# A nanobody against a PqqD family protein, one replacement at a time

Target, a PqqD family protein from Mediterraneibacter: MTKGKGREIIWLLAEKFRTNPEFIYREIAGEFVLIPSGETARQFNGLASLNKTGVFLWKLLEQERTLKELSIAFAEEYELTEEQSLEDVTAFLELALTRKLIIRS

Starting design, a nanobody of 124 residues, numbered straight along the chain: QVQLVESGGGLVQAGGSLRLSCAASGRTLSTNNMGWFRQAPGKEREFVAAIFGFFNDTYYADSVKGRFTISRDNAKNTVYLQMNSLKPEDTAVYYCAAASSSRTLTRPELYDYWGQGTQVTVSS

The predicted pose of the binder on its target:
């Protein structure tokens, strides 16, 4: 069974998230990239490239946000149902946390 | 709610090239992990290439790295697999798949939506 639908959402409502300051957002030749800096840059040679929907969520997370706040903003921007938005934002947070692009705060 | 249709398969000589397309309808591809898998007769479906949702980062199976390129055109809601330097062992039915989950990109059981498949045959 896939998590992230009822019970997992409740767990995330109290948690706050923000961008990891070790990554710098830049727009290079029409690409939206996250560039590791500091110790992270010495360990990795890769970049994370965001599409437009990823950029939208990344920029919201430059300030501390809850899953609920992100989901509401994302639904409004992309004209999604609340359920569709929550699913998409949850997937973003899980992926970004796994890649350490964002942090819990 | 996402429908996927592959195209571009066919017969090609070893060393040749082929580009597969996967047209998506329903939700936008920009929020889904998209993957290509393949299945040869009598074998299990295996991972070929993937691109993350929300990101443009890509990942490849070792057997195709350097020869295949996955890409995504969000304006056309289409994912591509450019296959170069094709070998007879690349012969398979190729499937496009989509997942909204952030889980592993290489496990077919974690993909929610699948296309019908397109046959690629590489002759020696």

Both the structures and the outcomes below were computed; nobody measured binding, so every gain or loss is a predicted one.

## CDR1 and CDR2: Thr31, Asp57 and Ser30

The first mutant carried T31N, in CDR1, the first of the nanobody's three binding loops. What Thr31 touched beforehand is unknown, because the model gave the starting design no placement on the target that could be trusted. That gap applies to every old residue until a new best design replaces the start. By the model, T31N was about as likely to bind as the start, so the start was kept. The new Asn31 was placed with hydrogen bonds to the target's Thr53 and Asp88, and it also lay against Asp88. Its polar amide suits such partners, but those contacts brought no predicted gain overall.

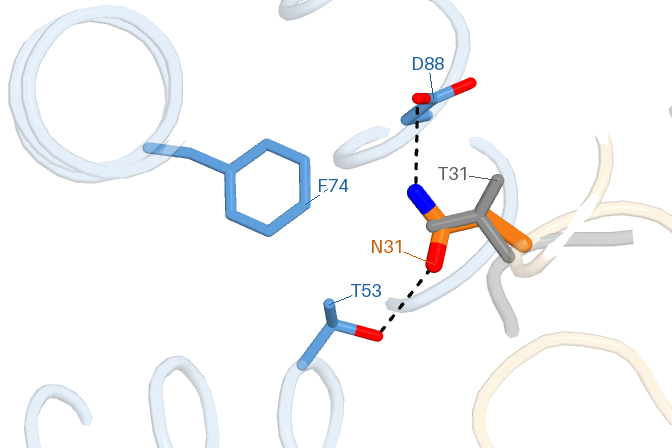
Close-up of T31N, with the old side chain in gray, the new one in orange and the target's Thr53, Phe74 and Asp88 in blue. Each close-up shows one of several predicted models, with close polar atoms joined by dashes; the description keeps to bonds found in a majority of the models.

The next mutant went back to the starting design and changed CDR2, the second binding loop, with D57L. This exchanges a negatively charged side chain for a greasy one; the old residue's contacts could not be read. The replacement was predicted to impair binding, and the start remained the best design so far. The mutant had no reliable placement either, so contacts cannot explain the result. One possible reason is the loss of the negative charge, which leucine cannot supply.

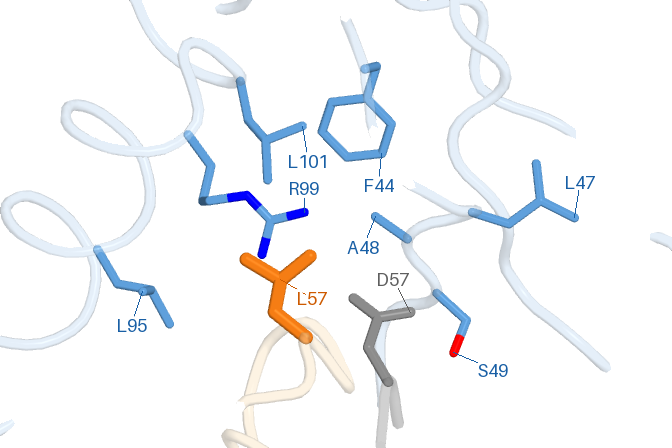
Close-up of D57L, with the target's Phe44, Leu47, Ala48, Ser49, Leu95, Arg99 and Leu101 drawn.

Back in CDR1, S30Y put a large aromatic ring where the start had a small polar side chain of unknown contacts. The model expected this to be harmless, with binding neither clearly stronger nor clearly weaker, and the replacement was not carried forward. Tyr30 was placed against the target's Thr53 and Tyr78. A bigger side chain can reach more surface, but here the extra contact did not translate into a better prediction.

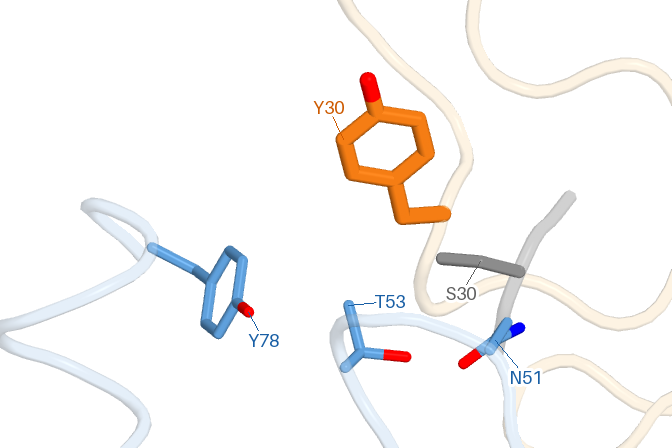
Close-up of S30Y, with the target's Asn51, Thr53 and Tyr78 drawn.

## CDR2: Asp57, Phe54, Asn56, Phe52 and Gly53

D57P returned to the CDR2 aspartate, this time with proline, a stiff and uncharged residue. Nothing new was known about what Asp57 touched. The mutant was predicted to bind more weakly than the start, which stayed in place. Again there was no dependable view of the new residue. Like leucine, proline lacks the acid's charge, so the same tentative reason fits both.

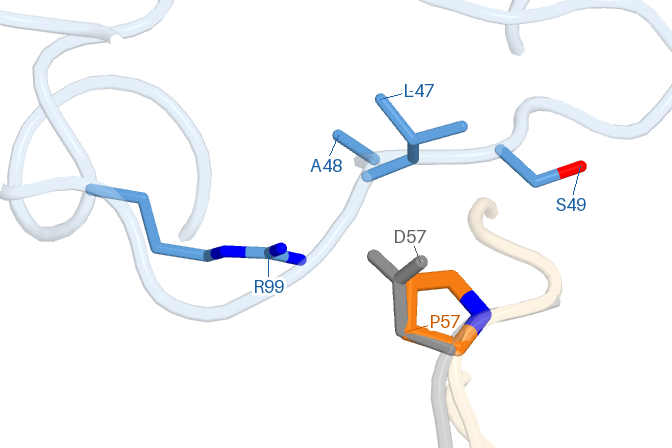
Close-up of D57P, with the target's Leu47, Ala48, Ser49 and Arg99 drawn.

F54R replaced an aromatic side chain in the middle of CDR2 with a long, positively charged one. Phe54's partners in the start were not known. The modelled interaction got weaker, and the replacement was dropped. No trustworthy contacts were available for Arg54. A charged group is costly to bury among nonpolar neighbors, which may be the trouble if this part of the loop sits against a greasy surface.

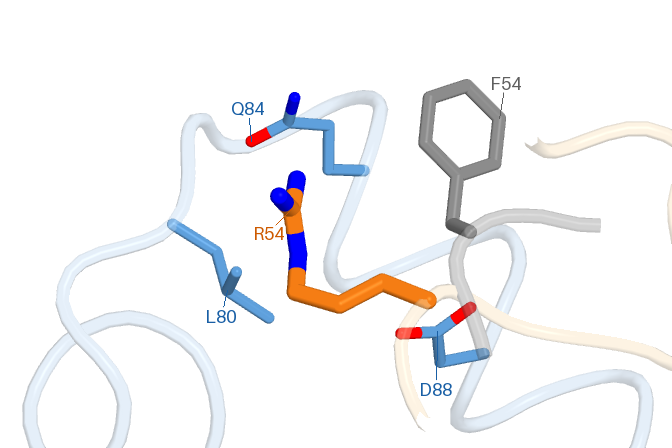
Close-up of F54R, the old binder laid onto the new pose, with the target's Leu80, Gln84 and Asp88 drawn.

D57R reversed the charge at position 57, from negative to positive, again with no readable contacts for the old aspartate. This mutant too was less likely to bind, by the model, and the start was kept. Arg57 had no dependable placement. Still, three quite different side chains had now been tried here, and none of them carried a negative charge. An unmet need for an acid would fit all three results, though it remains an inference.

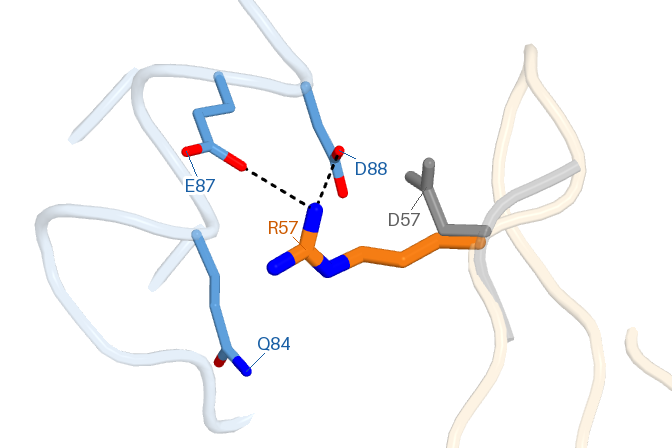
Close-up of D57R, the old binder laid onto the new pose, with the target's Gln84, Glu87 and Asp88 drawn.

N56T affected the neighboring residue, exchanging asparagine's amide for threonine's smaller hydroxyl group. The contacts of Asn56 in the start were unknown. The replacement was predicted to be harmful, so it went no further. The new side chain's surroundings were equally uncertain. Both residues are polar, so polarity alone is not the issue; the amide's greater size or its richer hydrogen bonding may matter.

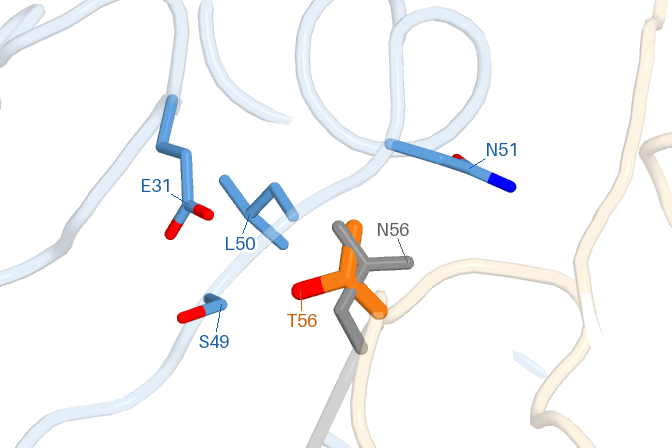
Close-up of N56T, with the target's Glu31, Ser49, Leu50 and Asn51 drawn.

F52N took away an aromatic ring near the start of CDR2 and left a small polar side chain. Phe52's role in the start could not be read. Predicted binding held steady, and the start was retained. Asn52 came only lightly into contact with the target's Leu95. That marginal contact suggests position 52 contributes little directly, which would explain why such a large change in character cost so little.

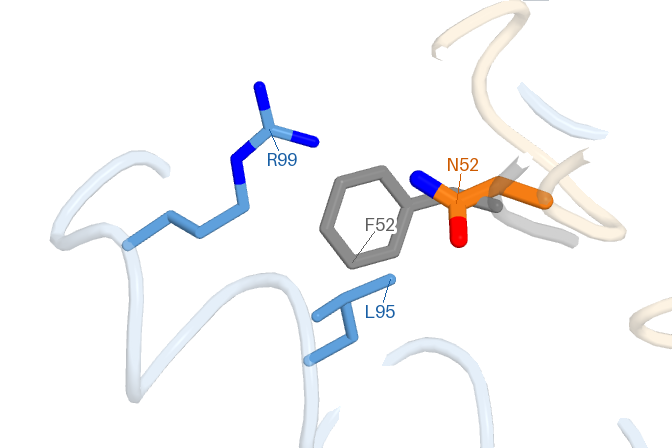
Close-up of F52N, with the target's Leu95 and Arg99 drawn.

F54L was a gentler change at position 54, from one nonpolar side chain to another, flatter ring to smaller branched chain. The original partners of Phe54 were still unresolved. Even so, the mutant was predicted to bind more weakly, and the start stayed the best design so far. The model offered no reliable contacts for Leu54. Being nonpolar was evidently not enough in this prediction; the ring's size or aromatic character may be what counts.

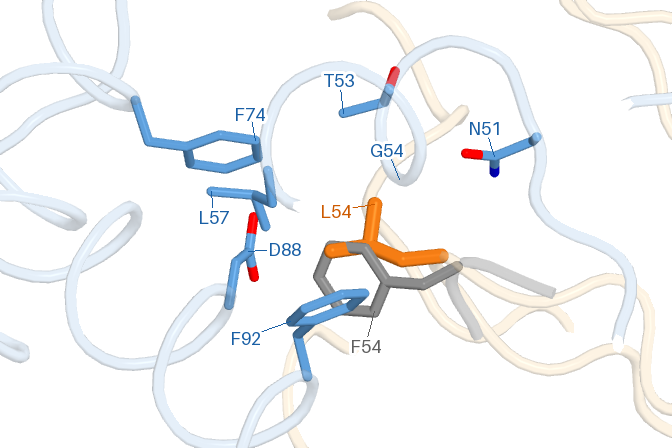
Close-up of F54L, with the target's Asn51, Thr53, Gly54, Leu57, Phe74, Asp88 and Phe92 drawn.

F54S went further, cutting the ring down to a tiny polar side chain, with the old contacts no clearer than before. It was predicted to impair binding and was not kept. Ser54's contacts were also uncertain. Serine can fill very little of the space a phenylalanine occupies, so the result agrees with a need for a large aromatic group at this position.

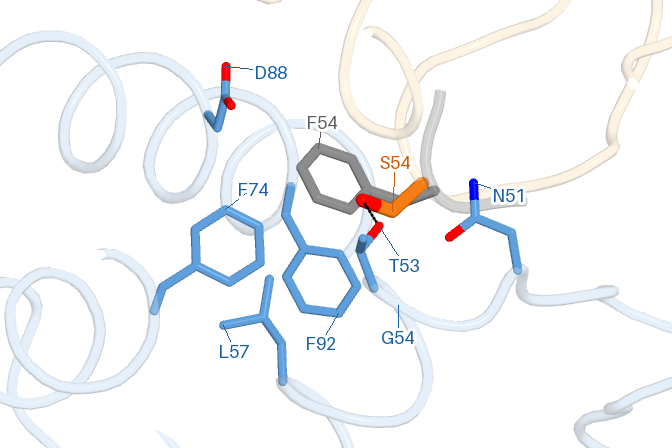
Close-up of F54S, with the target's Asn51, Thr53, Gly54, Leu57, Phe74, Asp88 and Phe92 drawn.

G53N added a polar side chain at a glycine, a residue that has none. Any contacts made by Gly53's backbone in the start were unknown. The model saw no real difference in binding, and the start was kept. Asn53 formed no lasting contact with the target. A side chain that finds no partner has little to offer, which fits the neutral result.

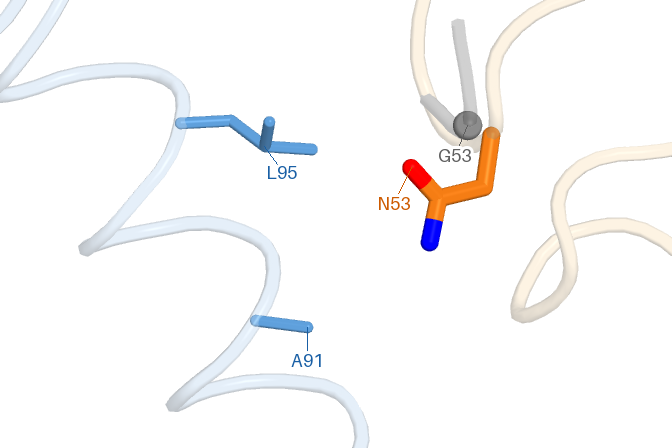
Close-up of G53N, with the target's Ala91 and Leu95 drawn.

## CDR3 and CDR1: Ser100 and Thr31

S100N fell in CDR3, the third binding loop, and swapped a small polar residue for a larger polar one. Ser100's surroundings in the start were not known. This mutant was probably less likely to bind, by the model, though that verdict was less certain than most. The start was kept. No reliable contacts were found for Asn100, so the cause is open.

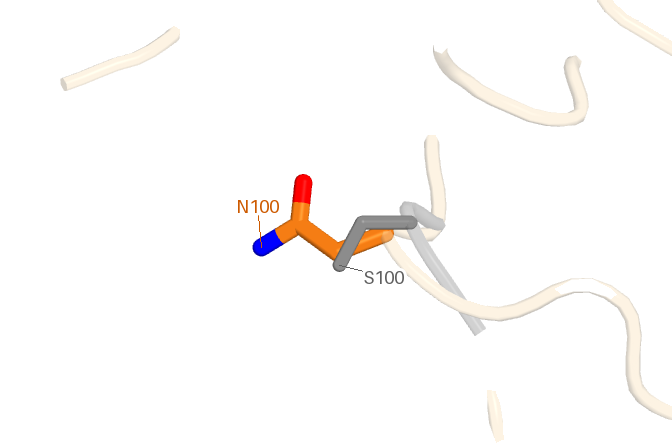
Close-up of S100N, the old binder laid onto the new pose, with no target residue close enough to be drawn.

T31I put a greasy, branched side chain at the CDR1 position where asparagine had been tried, again replacing a threonine whose contacts were unknown. This time the modelled interaction got stronger, and T31I was carried forward as part of the new best design so far. The model now gave a placement that could be read, yet Ile31 itself held no steady contact with the target. The gain therefore cannot be put down to a direct contact, and the contacts do not explain it.

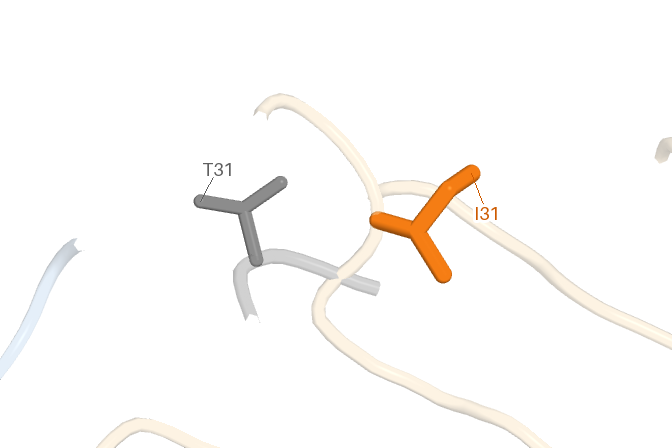
Close-up of T31I, the old binder laid onto the new pose, with no target residue close enough to be drawn.

## CDR2 and CDR3: Asn56 and Ser102

N56L was made on the design carrying T31I. There, Asn56 in CDR2 had visible work: its side chain made hydrogen bonds to the target's Ser49 and to the backbone of Leu50. Leucine can make neither. Despite that, predicted binding was about level, and Asn56 was retained. Leu56 lay against the target's Leu50 and Asn51 instead. Nonpolar contact may have made up for the lost hydrogen bonds in this setting.

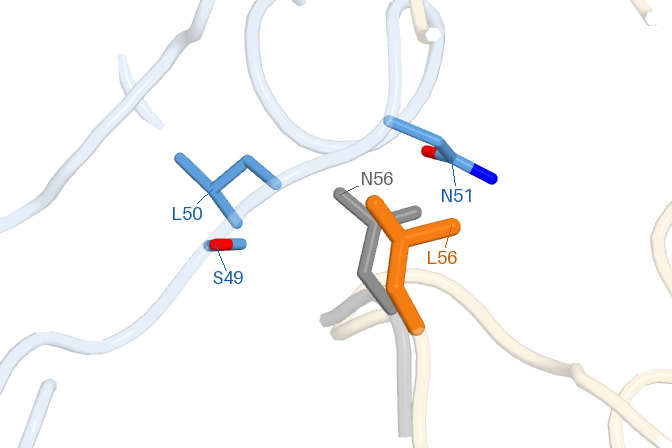
Close-up of N56L on the design carrying T31I, with the target's Ser49, Leu50 and Asn51 drawn.

S102V changed a CDR3 serine that only grazed the target's Asp88. The mutant was predicted to bind more tightly, and S102V joined T31I in the best design so far. Val102 made light contact with Asp88 and Ala91. Elsewhere, the binder's framework residue Asn77 gained a hydrogen bond to the target's Lys52. Valine's nonpolar surface suits Ala91, but the contact is so slight that this can only be part of a tentative explanation.

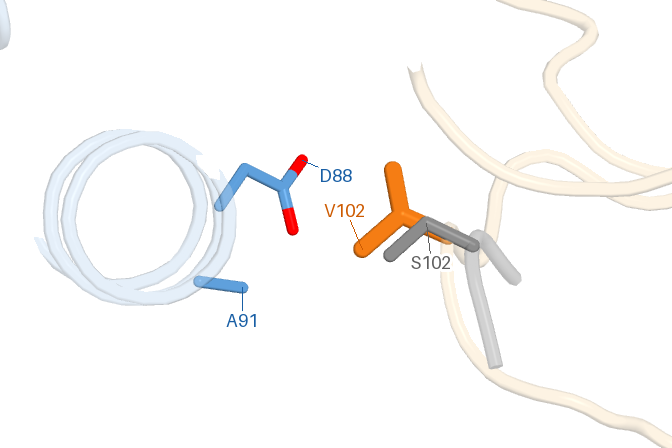
Close-up of S102V, with the target's Asp88 and Ala91 drawn.

N56L was then made on the design carrying both T31I and S102V. Asn56 still had its hydrogen bonds to the target's Ser49 and the backbone of Leu50, and it also lay against Asn51. Here the replacement was predicted to be severely harmful, a much larger drop than most, and Asn56 stayed. Leu56 nestled against Ser49, Leu50 and Asn51, but its own hydrogen bonds were gone. So were two contacts elsewhere: the one from the binder's Asn77 to the target's Lys52, and a salt bridge from the binder's Arg103 to the target's Glu87. The combined loss of polar contacts probably explains the fall, and shows that the same replacement can fare differently in a different background.

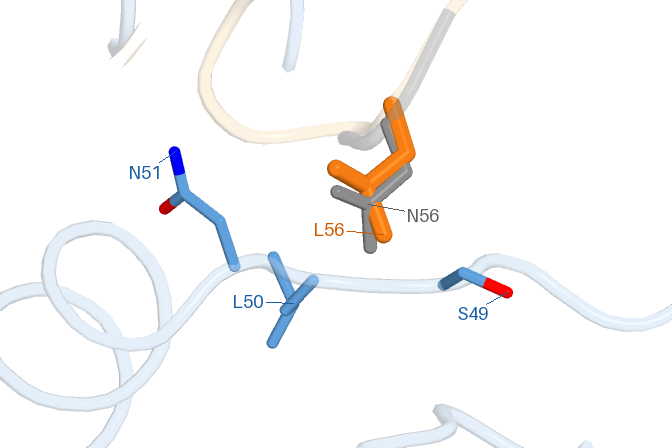
Close-up of N56L on the design carrying T31I and S102V, with the target's Ser49, Leu50 and Asn51 drawn.

## CDR1: Leu29 and Ser30

L29D replaced a CDR1 leucine that rested against the target's Tyr78 with a negatively charged side chain. By the model, the mutant was more likely to bind, and L29D was carried forward with T31I and S102V. Asp29 touched Lys52, Thr53 and Tyr78 only lightly. Its charge is opposite to that of Lys52, which may help, although no salt bridge was modelled. The change also came with a drawback: the binder's framework residue Asp73 now sat near the target's Glu31, and the two negative charges should repel.

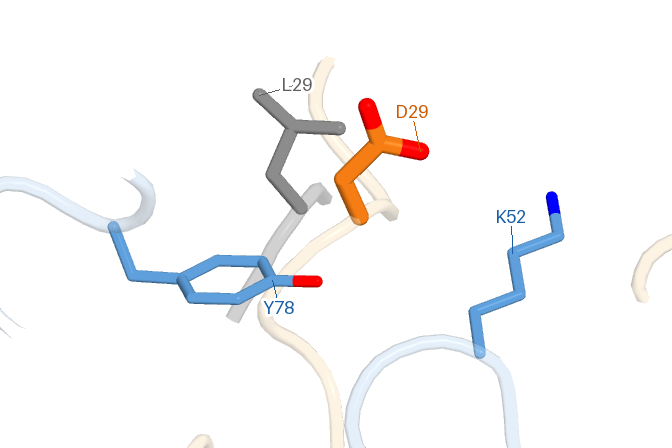
Close-up of L29D, with the target's Lys52 and Tyr78 drawn.

S30D placed another acid right beside the new Asp29. Ser30 had made only glancing contact with the target's Tyr78. The replacement was predicted to weaken binding, so Ser30 was kept. Asp30 found no stable contact with the target. Crowding a second negative charge next to Asp29, with no partner to offset it, may be the reason.

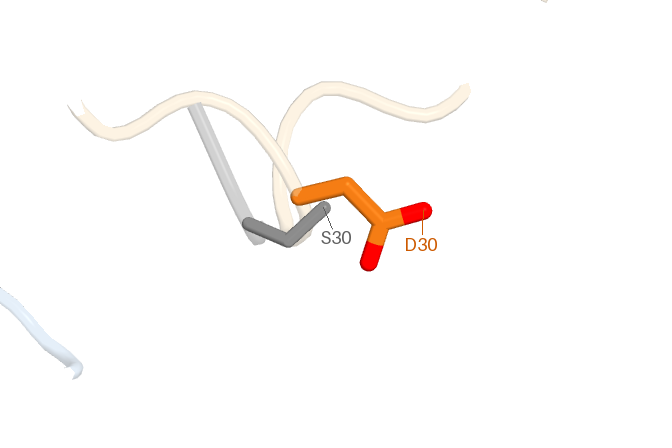
Close-up of S30D, the old binder laid onto the new pose, with no target residue close enough to be drawn.

## The final complex

The overall best design carried L29D, T31I and S102V together. It was predicted to bind far more tightly than the start, and the model placed it on the target with confidence.

Final design: QVQLVESGGGLVQAGGSLRLSCAASGRTDSINNMGWFRQAPGKEREFVAAIFGFFNDTYYADSVKGRFTISRDNAKNTVYLQMNSLKPEDTAVYYCAAASSVRTLTRPELYDYWGQGTQVTVSS

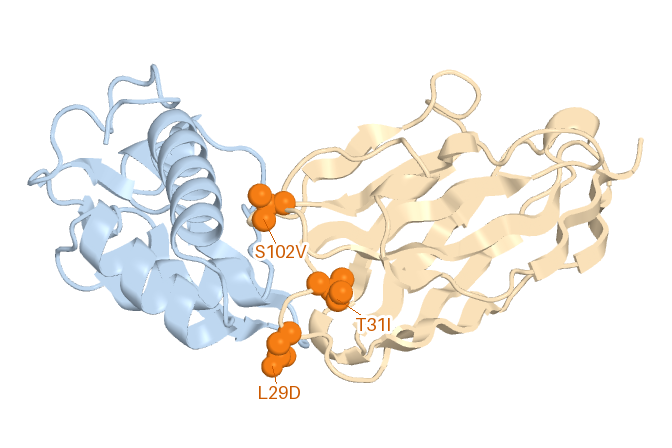
The whole final complex, with the target in pale blue, the binder in pale orange and the side chains that differ from the start as orange spheres.

## What this target wants from a binder

The predictions favor a CDR2 that joins aromatic packing to well-placed polar groups. In the final model, the binder's Phe54 lay against the target's Thr53, Gly54, Leu57, Phe74, Asp88 and Phe92, and its backbone bonded to that of Asn51. Arginine, leucine and serine were all predicted to be worse there, so a large aromatic side chain is the safest choice. Phe55 packed against Leu50, Phe92, Leu95, Ala96, Arg99 and Leu101. It was never varied, but that mostly greasy setting also suits an aromatic residue.

Position 57 seems to want an acid. Asp57 formed a salt bridge with the target's Arg99 in the final model, and leucine, proline and arginine, which cannot do so, all did worse. Position 56 favors asparagine, which bonded to Ser49 and the backbone of Leu50. Threonine was predicted to be harmful, while leucine ranged from neutral to severely harmful depending on the background. Gly53 used its backbone to bond to Asn51; adding an asparagine side chain there brought no benefit. Position 52 tolerated the loss of its ring.

Around this core, CDR1 contributed Asn32, bonded to Asn51 and Thr53, and CDR3 contributed Arg103, paired with Glu87. The framework residue Asn74 bonded to Glu31 through both backbone and side chain and lay against Phe32, while Ala75 met Gly30 backbone to backbone. None of these was varied, so their importance is inferred from the contacts alone.

The three helpful replacements mostly worked at the margins. Isoleucine was favored at position 31, where asparagine was merely neutral despite its hydrogen bonds. Valine was favored at 102, and aspartate at 29, near Lys52. An acid at 30 was not favored once Asp29 was present, whereas tyrosine there had been neutral in the start. At Ser100, asparagine was probably unfavorable.

What to avoid, then, is losing the ring at 54, the acid at 57 or the amide at 56, and adding negative charge without a positive partner. The closeness of Asp73 to Glu31 remains a likely weak point. The predictions also carry a broader lesson: a new contact does not guarantee a gain, and a gain does not always come with a contact that explains it.